# Reading an antibody interface with the Serratia Rho-binding antiterminator

The starting design is an antibody Fv modelled against a helical patch and neighbouring loop of the Rho-binding antiterminator from Serratia.

Target: MNAYQPINCDLHDHLEIACLYSWVLKIELDDGKVITAKPITTLTQPGDGEFLILDDGGDRVSIRLDYIHAITHLDKNKLIHRIVFK

Starting design: VH: EVQLVESGGGLVQPGGSLRLSCAASGFTDRKYIDSWVRQAPGKGLEWVASIIPVINISDYADSVKGRFTISADTSKNTAYLQMNSLRAEDTAVYYCARADVEILAASLWGQGTLVTVSS VL: DIQMTQSPSSLSASVGDRVTITCRASQDINNKLAWYQQKPGKAPKLLIYSASSLHSGVPSRFSGSGSGTDFTLTISSLQPEDFATYYCQQVKELRTTFGQGTKVEIK

A model of the two together, with the target as the first chain:
Amino acid sequence: MNAYQPINCDLHDHLEIACLYSWVLKIELDDGKVITAKPITTLTQPGDGEFLILDDGGDRVSIRLDYIHAITHLDKNKLIHRIVFK
Amino acid sequence: EVQLVESGGGLVQPGGSLRLSCAASGFTDRKYIDSWVRQAPGKGLEWVASIIPVINISDYADSVKGRFTISADTSKNTAYLQMNSLRAEDTAVYYCARADVEILAASLWGQGTLVTVSS
Amino acid sequence: DIQMTQSPSSLSASVGDRVTITCRASQDINNKLAWYQQKPGKAPKLLIYSASSLHSGVPSRFSGSGSGTDFTLTISSLQPEDFATYYCQQVKELRTTFGQGTKVEIK
Repeated sequence: MNAYQPINCDLHDHLEIACLYSWVLKIELDDGKVITAKPITTLTQPGDGEFLILDDGGDRVSIRLDYIHAITHLDKNKLIHRIVFK
Repeated sequence: EVQLVESGGGLVQPGGSLRLSCAASGFTDRKYIDSWVRQAPGKGLEWVASIIPVINISDYADSVKGRFTISADTSKNTAYLQMNSLRAEDTAVYYCARADVEILAASLWGQGTLVTVSS
Repeated sequence: DIQMTQSPSSLSASVGDRVTITCRASQDINNKLAWYQQKPGKAPKLLIYSASSLHSGVPSRFSGSGSGTDFTLTISSLQPEDFATYYCQQVKELRTTFGQGTKVEIK
């Protein structure tokens, strides 16, 4: 079980603002998996880390922030802005 | 007290260019939205462009897309609107406005700068 | 883009009247709606954010209600300084839009 490593605060701000506007995100994970979903909120679980909660077609998905490699904002299914986390 | 001050308006011929500036004083919160909103004589408010400087994401009204560019210099607490290929219908008072991302509504407004596009 | 339609375009009222202005969004904007007051020759002033939250320093005679697509600004007892043009704005999207405005005039 890997200890949570906090992400850069600018990147955290990007996720918070994406939640605010409900921007559909393409999320690339460290293991190569890709999830495209609507972010809902970020959440801190003391002792466990920080998480992004997403709505994927009515299903709730939870991603620990330090597993995120990159995100891309989608505008009407067009990839607009890709941000690399690590 | 936080204030927004626009500058750079004036008279320009069709096809010309102007650069507007919006300087903010005393505001240090990093998560905000800077917007340009224009008002033609006797008309209502029209959103022109917005930028979120902390993540450098911007968007434009269709009427100005491709001609206008919004930008920000956070070290100077200043937003800019580069206006190219100006048309008569761009004639308006241009306001800058700032919104806190927590409320999304613009609590800060400048006094406006007049742009007149005329031969 | 989300269209915002205000009603009425103008109204005449007397001091002390209850005034109601409506704003309709072309699609669901939840509570992401602001109201502004503008007097001639002046910049707009924020009245209400998040559909119903009163901005600091705004008199309590102003109130906002609604969610989804239908929103209302109410002035419970109109004062002489309230004769102005009022705008709603959807802030659901970064591509924000204003209503066309409602002019409140003295009767």

Numbering runs sequentially along each chain, and binder residues are marked VH or VL. All structures and outcomes here are computational predictions, not experimental measurements.

In CDR-H1, VH R30 forms a salt bridge with target D13, and VH K31 pairs with both D13 and E16. In CDR-H2, VH I52, V54, I55 and I57 together cover target D13, H14, I17 and W23, while VH D59 lies near the similarly charged target D75. VH L104 in CDR-H3 meets target L20, and VL L94 in CDR-L3 rests against target Y21.

Each candidate is compared with the reference, the best design up to that point, which begins as the starting design.

## VH R30E + V101D

What happens when two positions turn acidic?

Result: The candidate ranks worse. VH E30 loses the arginine's salt bridge to target D13, and VH position 101 still only grazes target L20. Placing acid near acid is a plausible cost.

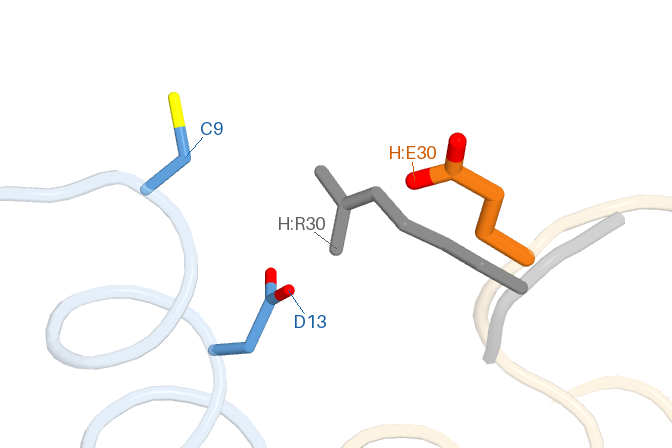
VH R30E beside target C9 and D13, with the old side chain gray, the new one orange and target residues blue. The close-ups each come from a single predicted structure, whose polar contacts are dashed; the text counts only contacts that most of the models share.

## VH I33L + V101G

How does the design respond to changes at the contact's edge?

Result: It scores far below the reference. The original residues only brush target Y21 and L20, yet the candidate has no reliable placement. The contacts do not explain this, though glycine may loosen CDR-H3.

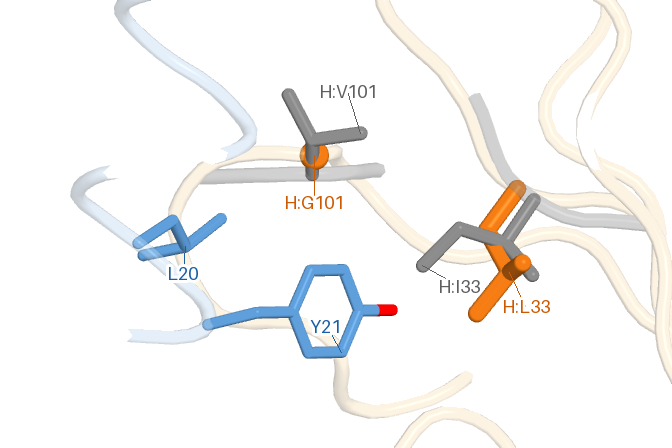
VH I33L + V101G with target L20 and Y21.

## VH K31R + A106S

What follows from exchanging one base for another and adding a hydroxyl?

Result: The two designs rank about level, and the reference stays. VH R31 keeps the salt bridges to target D13 and E16, suggesting that either base serves. VH position 106 stays clear of the target.

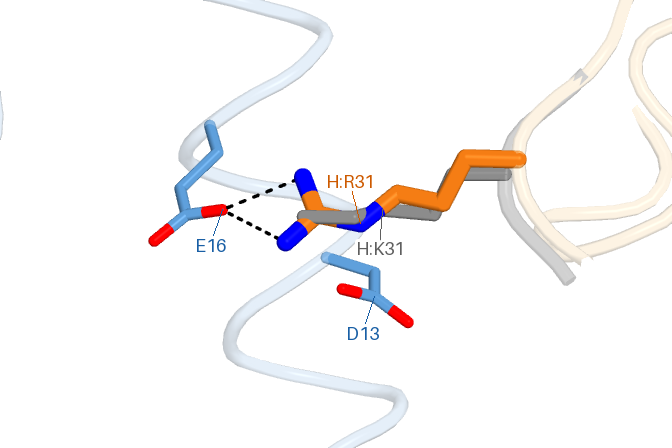
VH K31R with target D13 and E16.

## VH K31D + I52S

How do two short, polar side chains fare?

Result: The calculation strongly disfavors them, and the binding arrangement becomes uncertain. Aspartate probably repels target D13 and E16, which lysine attracted, while serine offers little to cover target I17.

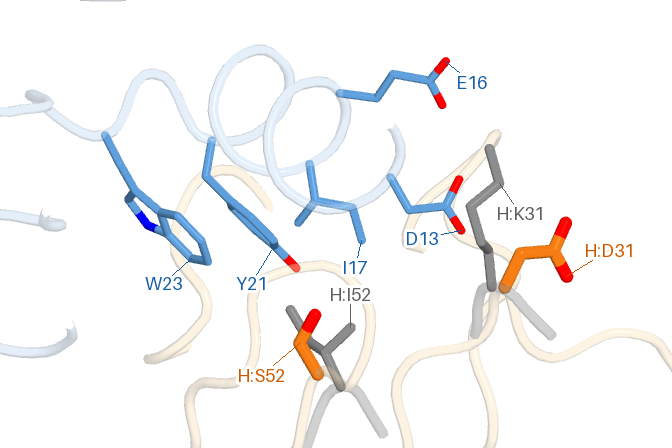
VH K31D + I52S, overlaid on the reference pose, with target D13, E16, I17, Y21 and W23.

## VH V101I + VL L94N

What comes of enlarging one hydrophobic residue and making another polar?

Result: This is a much poorer predicted binder. VH I101 engages target L20 more fully and VL N94 still meets target Y21, but the VH R30 salt bridge to target D13 disappears. That loss may outweigh the closer packing.

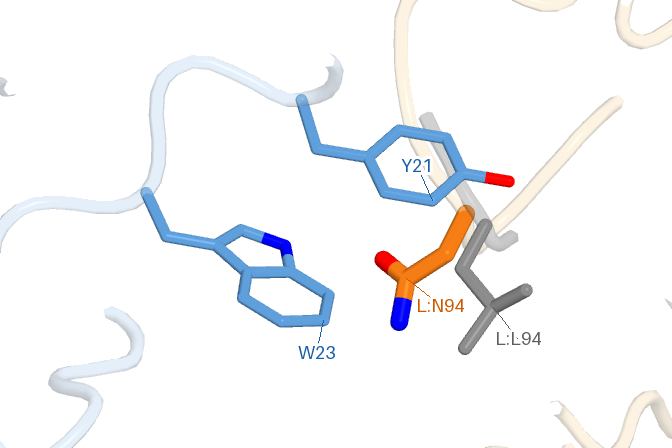
VL L94N with target Y21 and W23.

## VH V101S + VL E93P

What do serine and proline do in the CDR3 loops?

Result: The candidate ranks far worse, with no dependable pose. The replaced residues only skim target L20 and Y21, so altered loop shape is a possible cause.

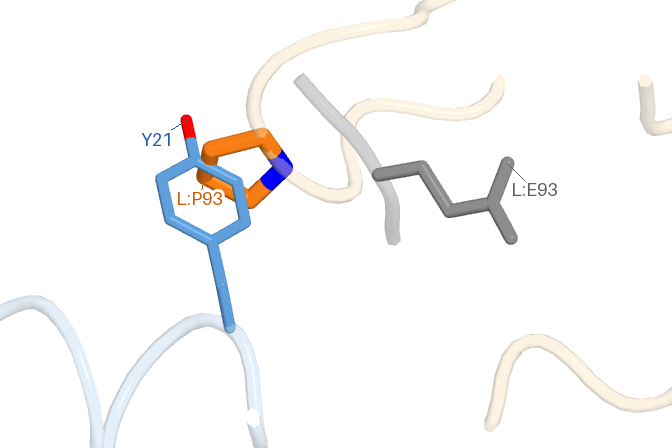
VL E93P, overlaid on the reference pose, with target Y21.

## VH I52F + I55D

How does CDR-H2 take an aromatic ring and an acid?

Result: The pair is computed to be highly unfavorable, and no trustworthy complex emerges. VH I55 lies across target D13, H14, I17 and W23 in the reference, where aspartate would likely bury charge beside another acid. Phenylalanine may also crowd target I17.

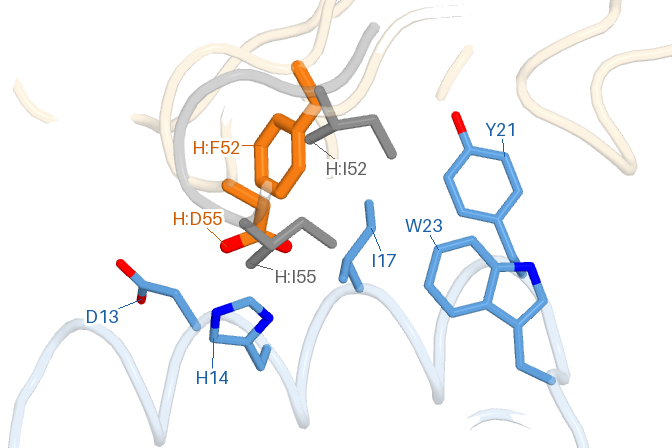
VH I52F + I55D with target D13, H14, I17, Y21 and W23.

## VH V101A + VL L94G

What is the effect of trimming two side chains?

Result: The candidate falls far below the reference and cannot be placed reliably. Glycine has no side chain to lay against target Y21, and alanine has less reach toward target L20, so lost hydrophobic surface may be responsible.

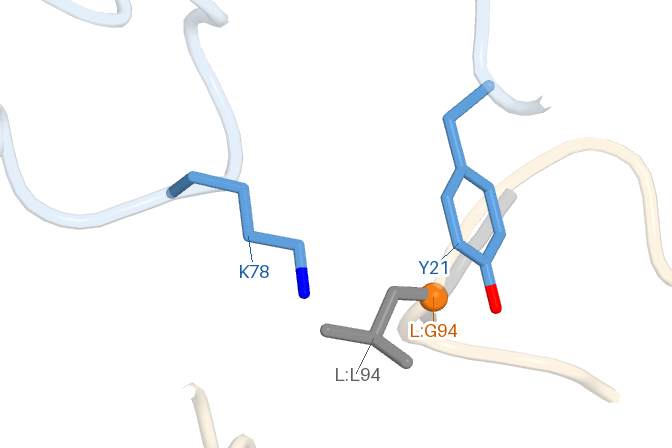
VL L94G with target Y21 and K78.

## VH V54M + VL L94D

Where do methionine and aspartate leave the ranking?

Result: The candidate ranks worse. VH M54 adds target I17 to its D13 contact, while VL D94 keeps target Y21, reaches W23 and forms a salt bridge with K78. The added contacts do not explain the decline, though shielding a carboxylate from water may be costly.

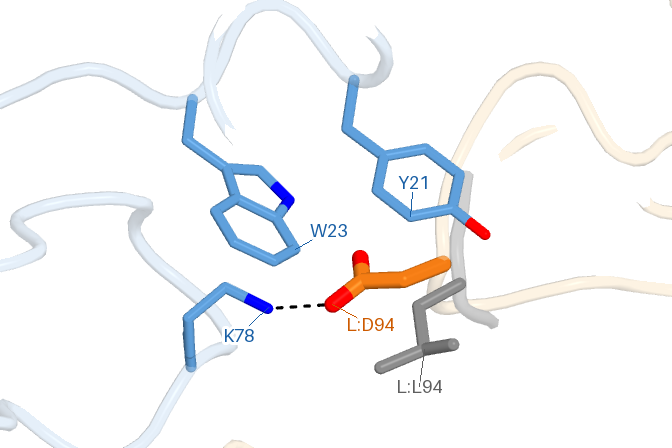
VL L94D with target Y21, W23 and K78.

## VH I57W + VL V91M

How are two larger hydrophobic residues received?

Result: They are heavily disfavored by the calculation, which leaves the pose unresolved. In the reference, VH I57 sits against target W23 and VL V91 lightly meets target Y21. Either replacement could crowd its site.

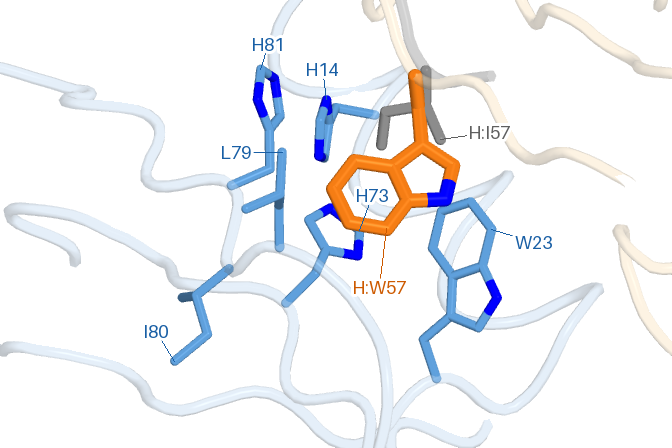
VH I57W with target H14, W23, H73, L79, I80 and H81.

## VH K31N + I55S

What happens with neutral, polar residues at these positions?

Result: Predicted binding is far poorer, without a credible pose. Asparagine cannot form salt bridges with target D13 and E16, and serine likely leaves target I17 and W23 less covered.

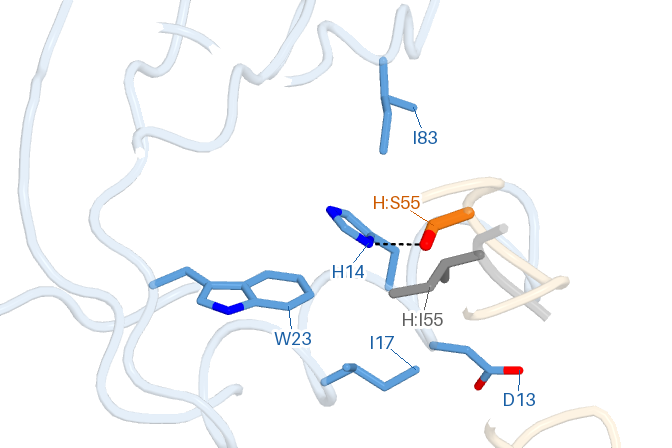
VH I55S with target D13, H14, I17, W23 and I83.

## VH I55L + I57W

What does reshaping the hydrophobic face of CDR-H2 do?

Result: The candidate scores far below the reference. VH L55 keeps target H14, I17 and W23 but loses D13, and VH W57 extends from target W23 to H73, I80 and H81. VH I33 and I52 also gain contacts, with target Y21 and W23 respectively. Broader contact need not mean a better fit, and these contacts leave the drop unexplained.

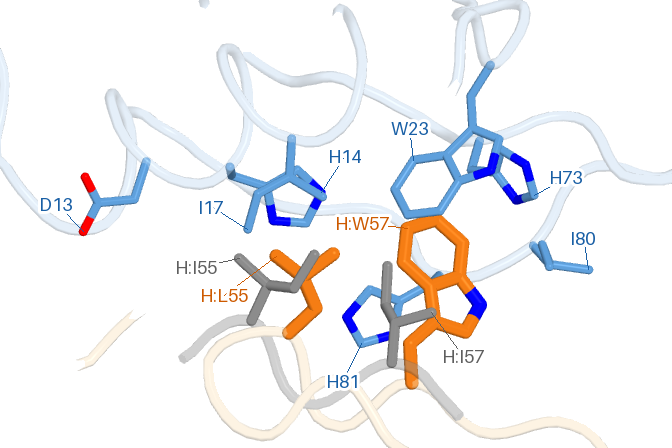
VH I55L + I57W with target D13, H14, I17, W23, H73, I80 and H81.

## VL V91L + L94W

How does extra bulk in CDR-L3 fare?

Result: It ranks much worse, and the modelled complex is unreliable. Both original residues face target Y21, VL V91 only lightly, and the larger pair may not fit there.

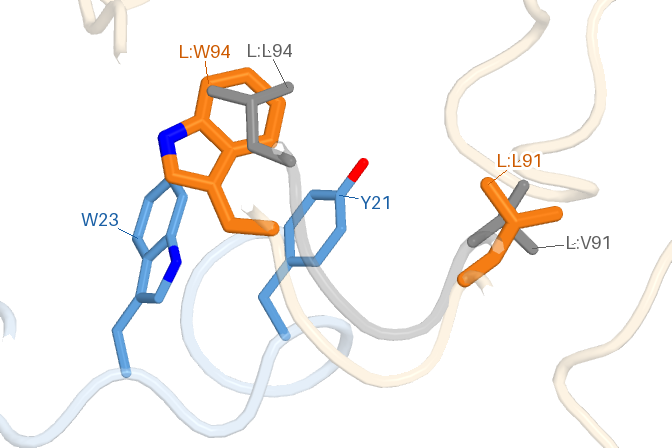
VL V91L + L94W with target Y21 and W23.

## VH L104R + VL L94Y

What follows when two leucines become arginine and tyrosine?

Result: The candidate is a better predicted binder and becomes the reference. VH R104 trades side-chain packing with target L20 for a hydrogen bond to its backbone, and also lies against target Y21. VL Y94 spans target Y21 and W23, plausibly because its flat ring suits that aromatic surface. VH E102 gains contact with target L20, while VH K31 stops packing against target D13. The two mutations' contributions cannot be separated.

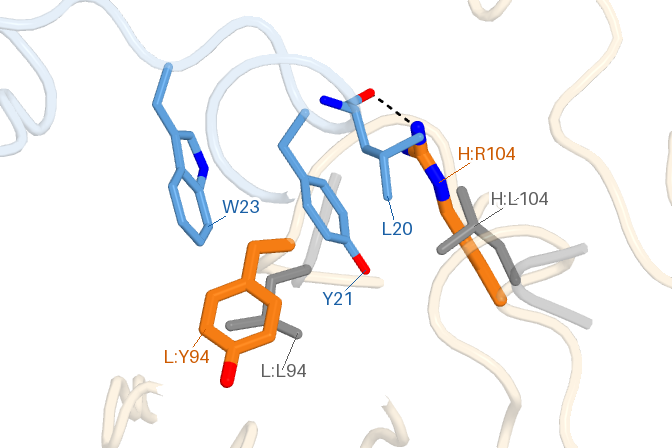
VH L104R + VL L94Y with target L20, Y21 and W23.

## VH S58I + D59E

What do two larger residues at the end of CDR-H2 do?

Result: They score far below the new reference, and the pose becomes doubtful. The original VH S58 makes no lasting target contact. Glutamate keeps the negative charge near target D75 and might bring it closer.

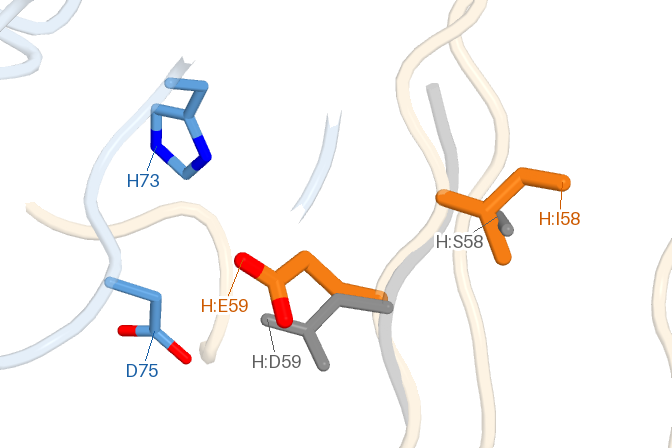
VH S58I + D59E, overlaid on the reference pose, with target H73 and D75.

## VH E102K + A106S

How does a charge reversal in CDR-H3 fare alongside a serine?

Result: The calculation favors this candidate, making it the reference. VH K102 touches target L20 as glutamate did, VH S106 remains off the target, and VH I57 gains target H73. Lysine may better suit the acidic surface nearby, but it forms no new salt bridge and is not tested alone.

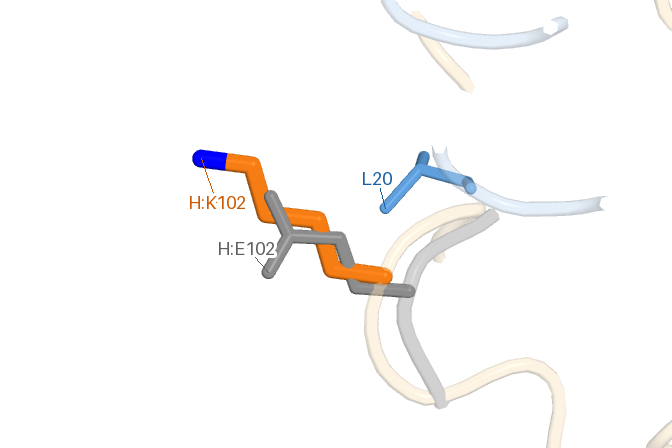
VH E102K with target L20.

## VH R104I + VL E93V

What happens when two charged residues become hydrophobic?

Result: The change is computed to be strongly unfavorable. VH I104 meets target L20 but gives up the backbone hydrogen bond and the target Y21 contact. VH V101 and K102 both lose target L20, although VH K31 regains a salt bridge to target D13. Position 93 of VL still only grazes target Y21, so losing the arginine is the likelier cause.

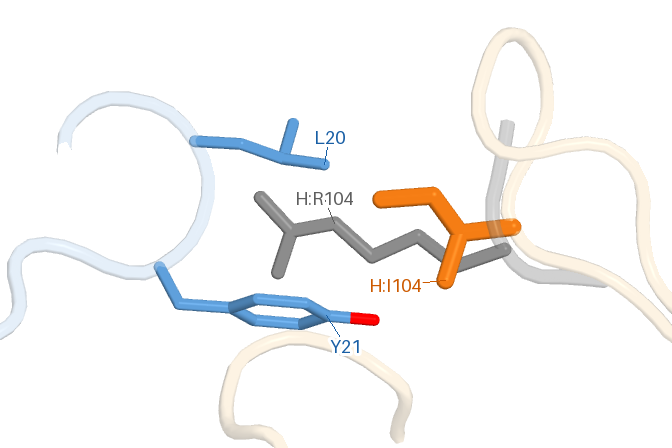
VH R104I with target L20 and Y21.

## What this target wants from a binder

The best design carries VH E102K + L104R + A106S + VL L94Y. It ranks better than the start, with moderate confidence in its predicted interface.

Final design: VH: EVQLVESGGGLVQPGGSLRLSCAASGFTDRKYIDSWVRQAPGKGLEWVASIIPVINISDYADSVKGRFTISADTSKNTAYLQMNSLRAEDTAVYYCARADVKIRASSLWGQGTLVTVSS VL: DIQMTQSPSSLSASVGDRVTITCRASQDINNKLAWYQQKPGKAPKLLIYSASSLHSGVPSRFSGSGSGTDFTLTISSLQPEDFATYYCQQVKEYRTTFGQGTKVEIK

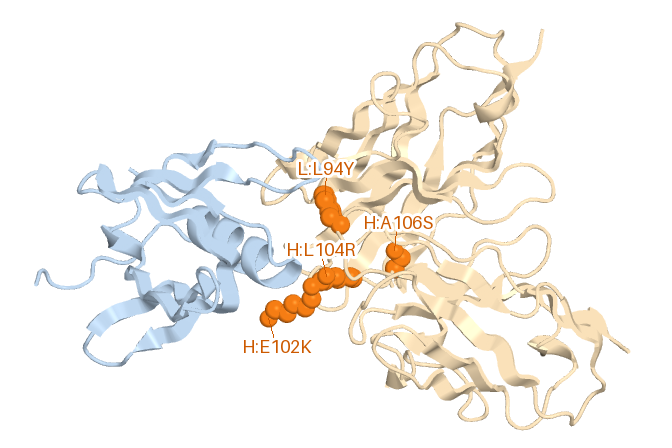
The whole final complex, with the target pale blue, the binder pale orange and side chains that differ from the start as orange spheres.

Because the mutations come in pairs, these preferences are inferences. The predictions favor bases at VH 30 and 31, facing target D13 and E16, with lysine or arginine acceptable at 31. They favor keeping isoleucine at VH 52, 55 and 57, over target H14, I17 and W23.

Around target L20, Y21 and W23, the favored set is valine at VH 101, lysine at VH 102, an arginine at VH 104 that hydrogen-bonds to the target backbone, and tyrosine at VL 94.

The calculations disfavor candidates with acids near target D13 and E16, small polar residues in the hydrophobic part of CDR-H2, or tryptophan at VH 57 or VL 94. Extra contacts alone are a poor guide to predicted binding.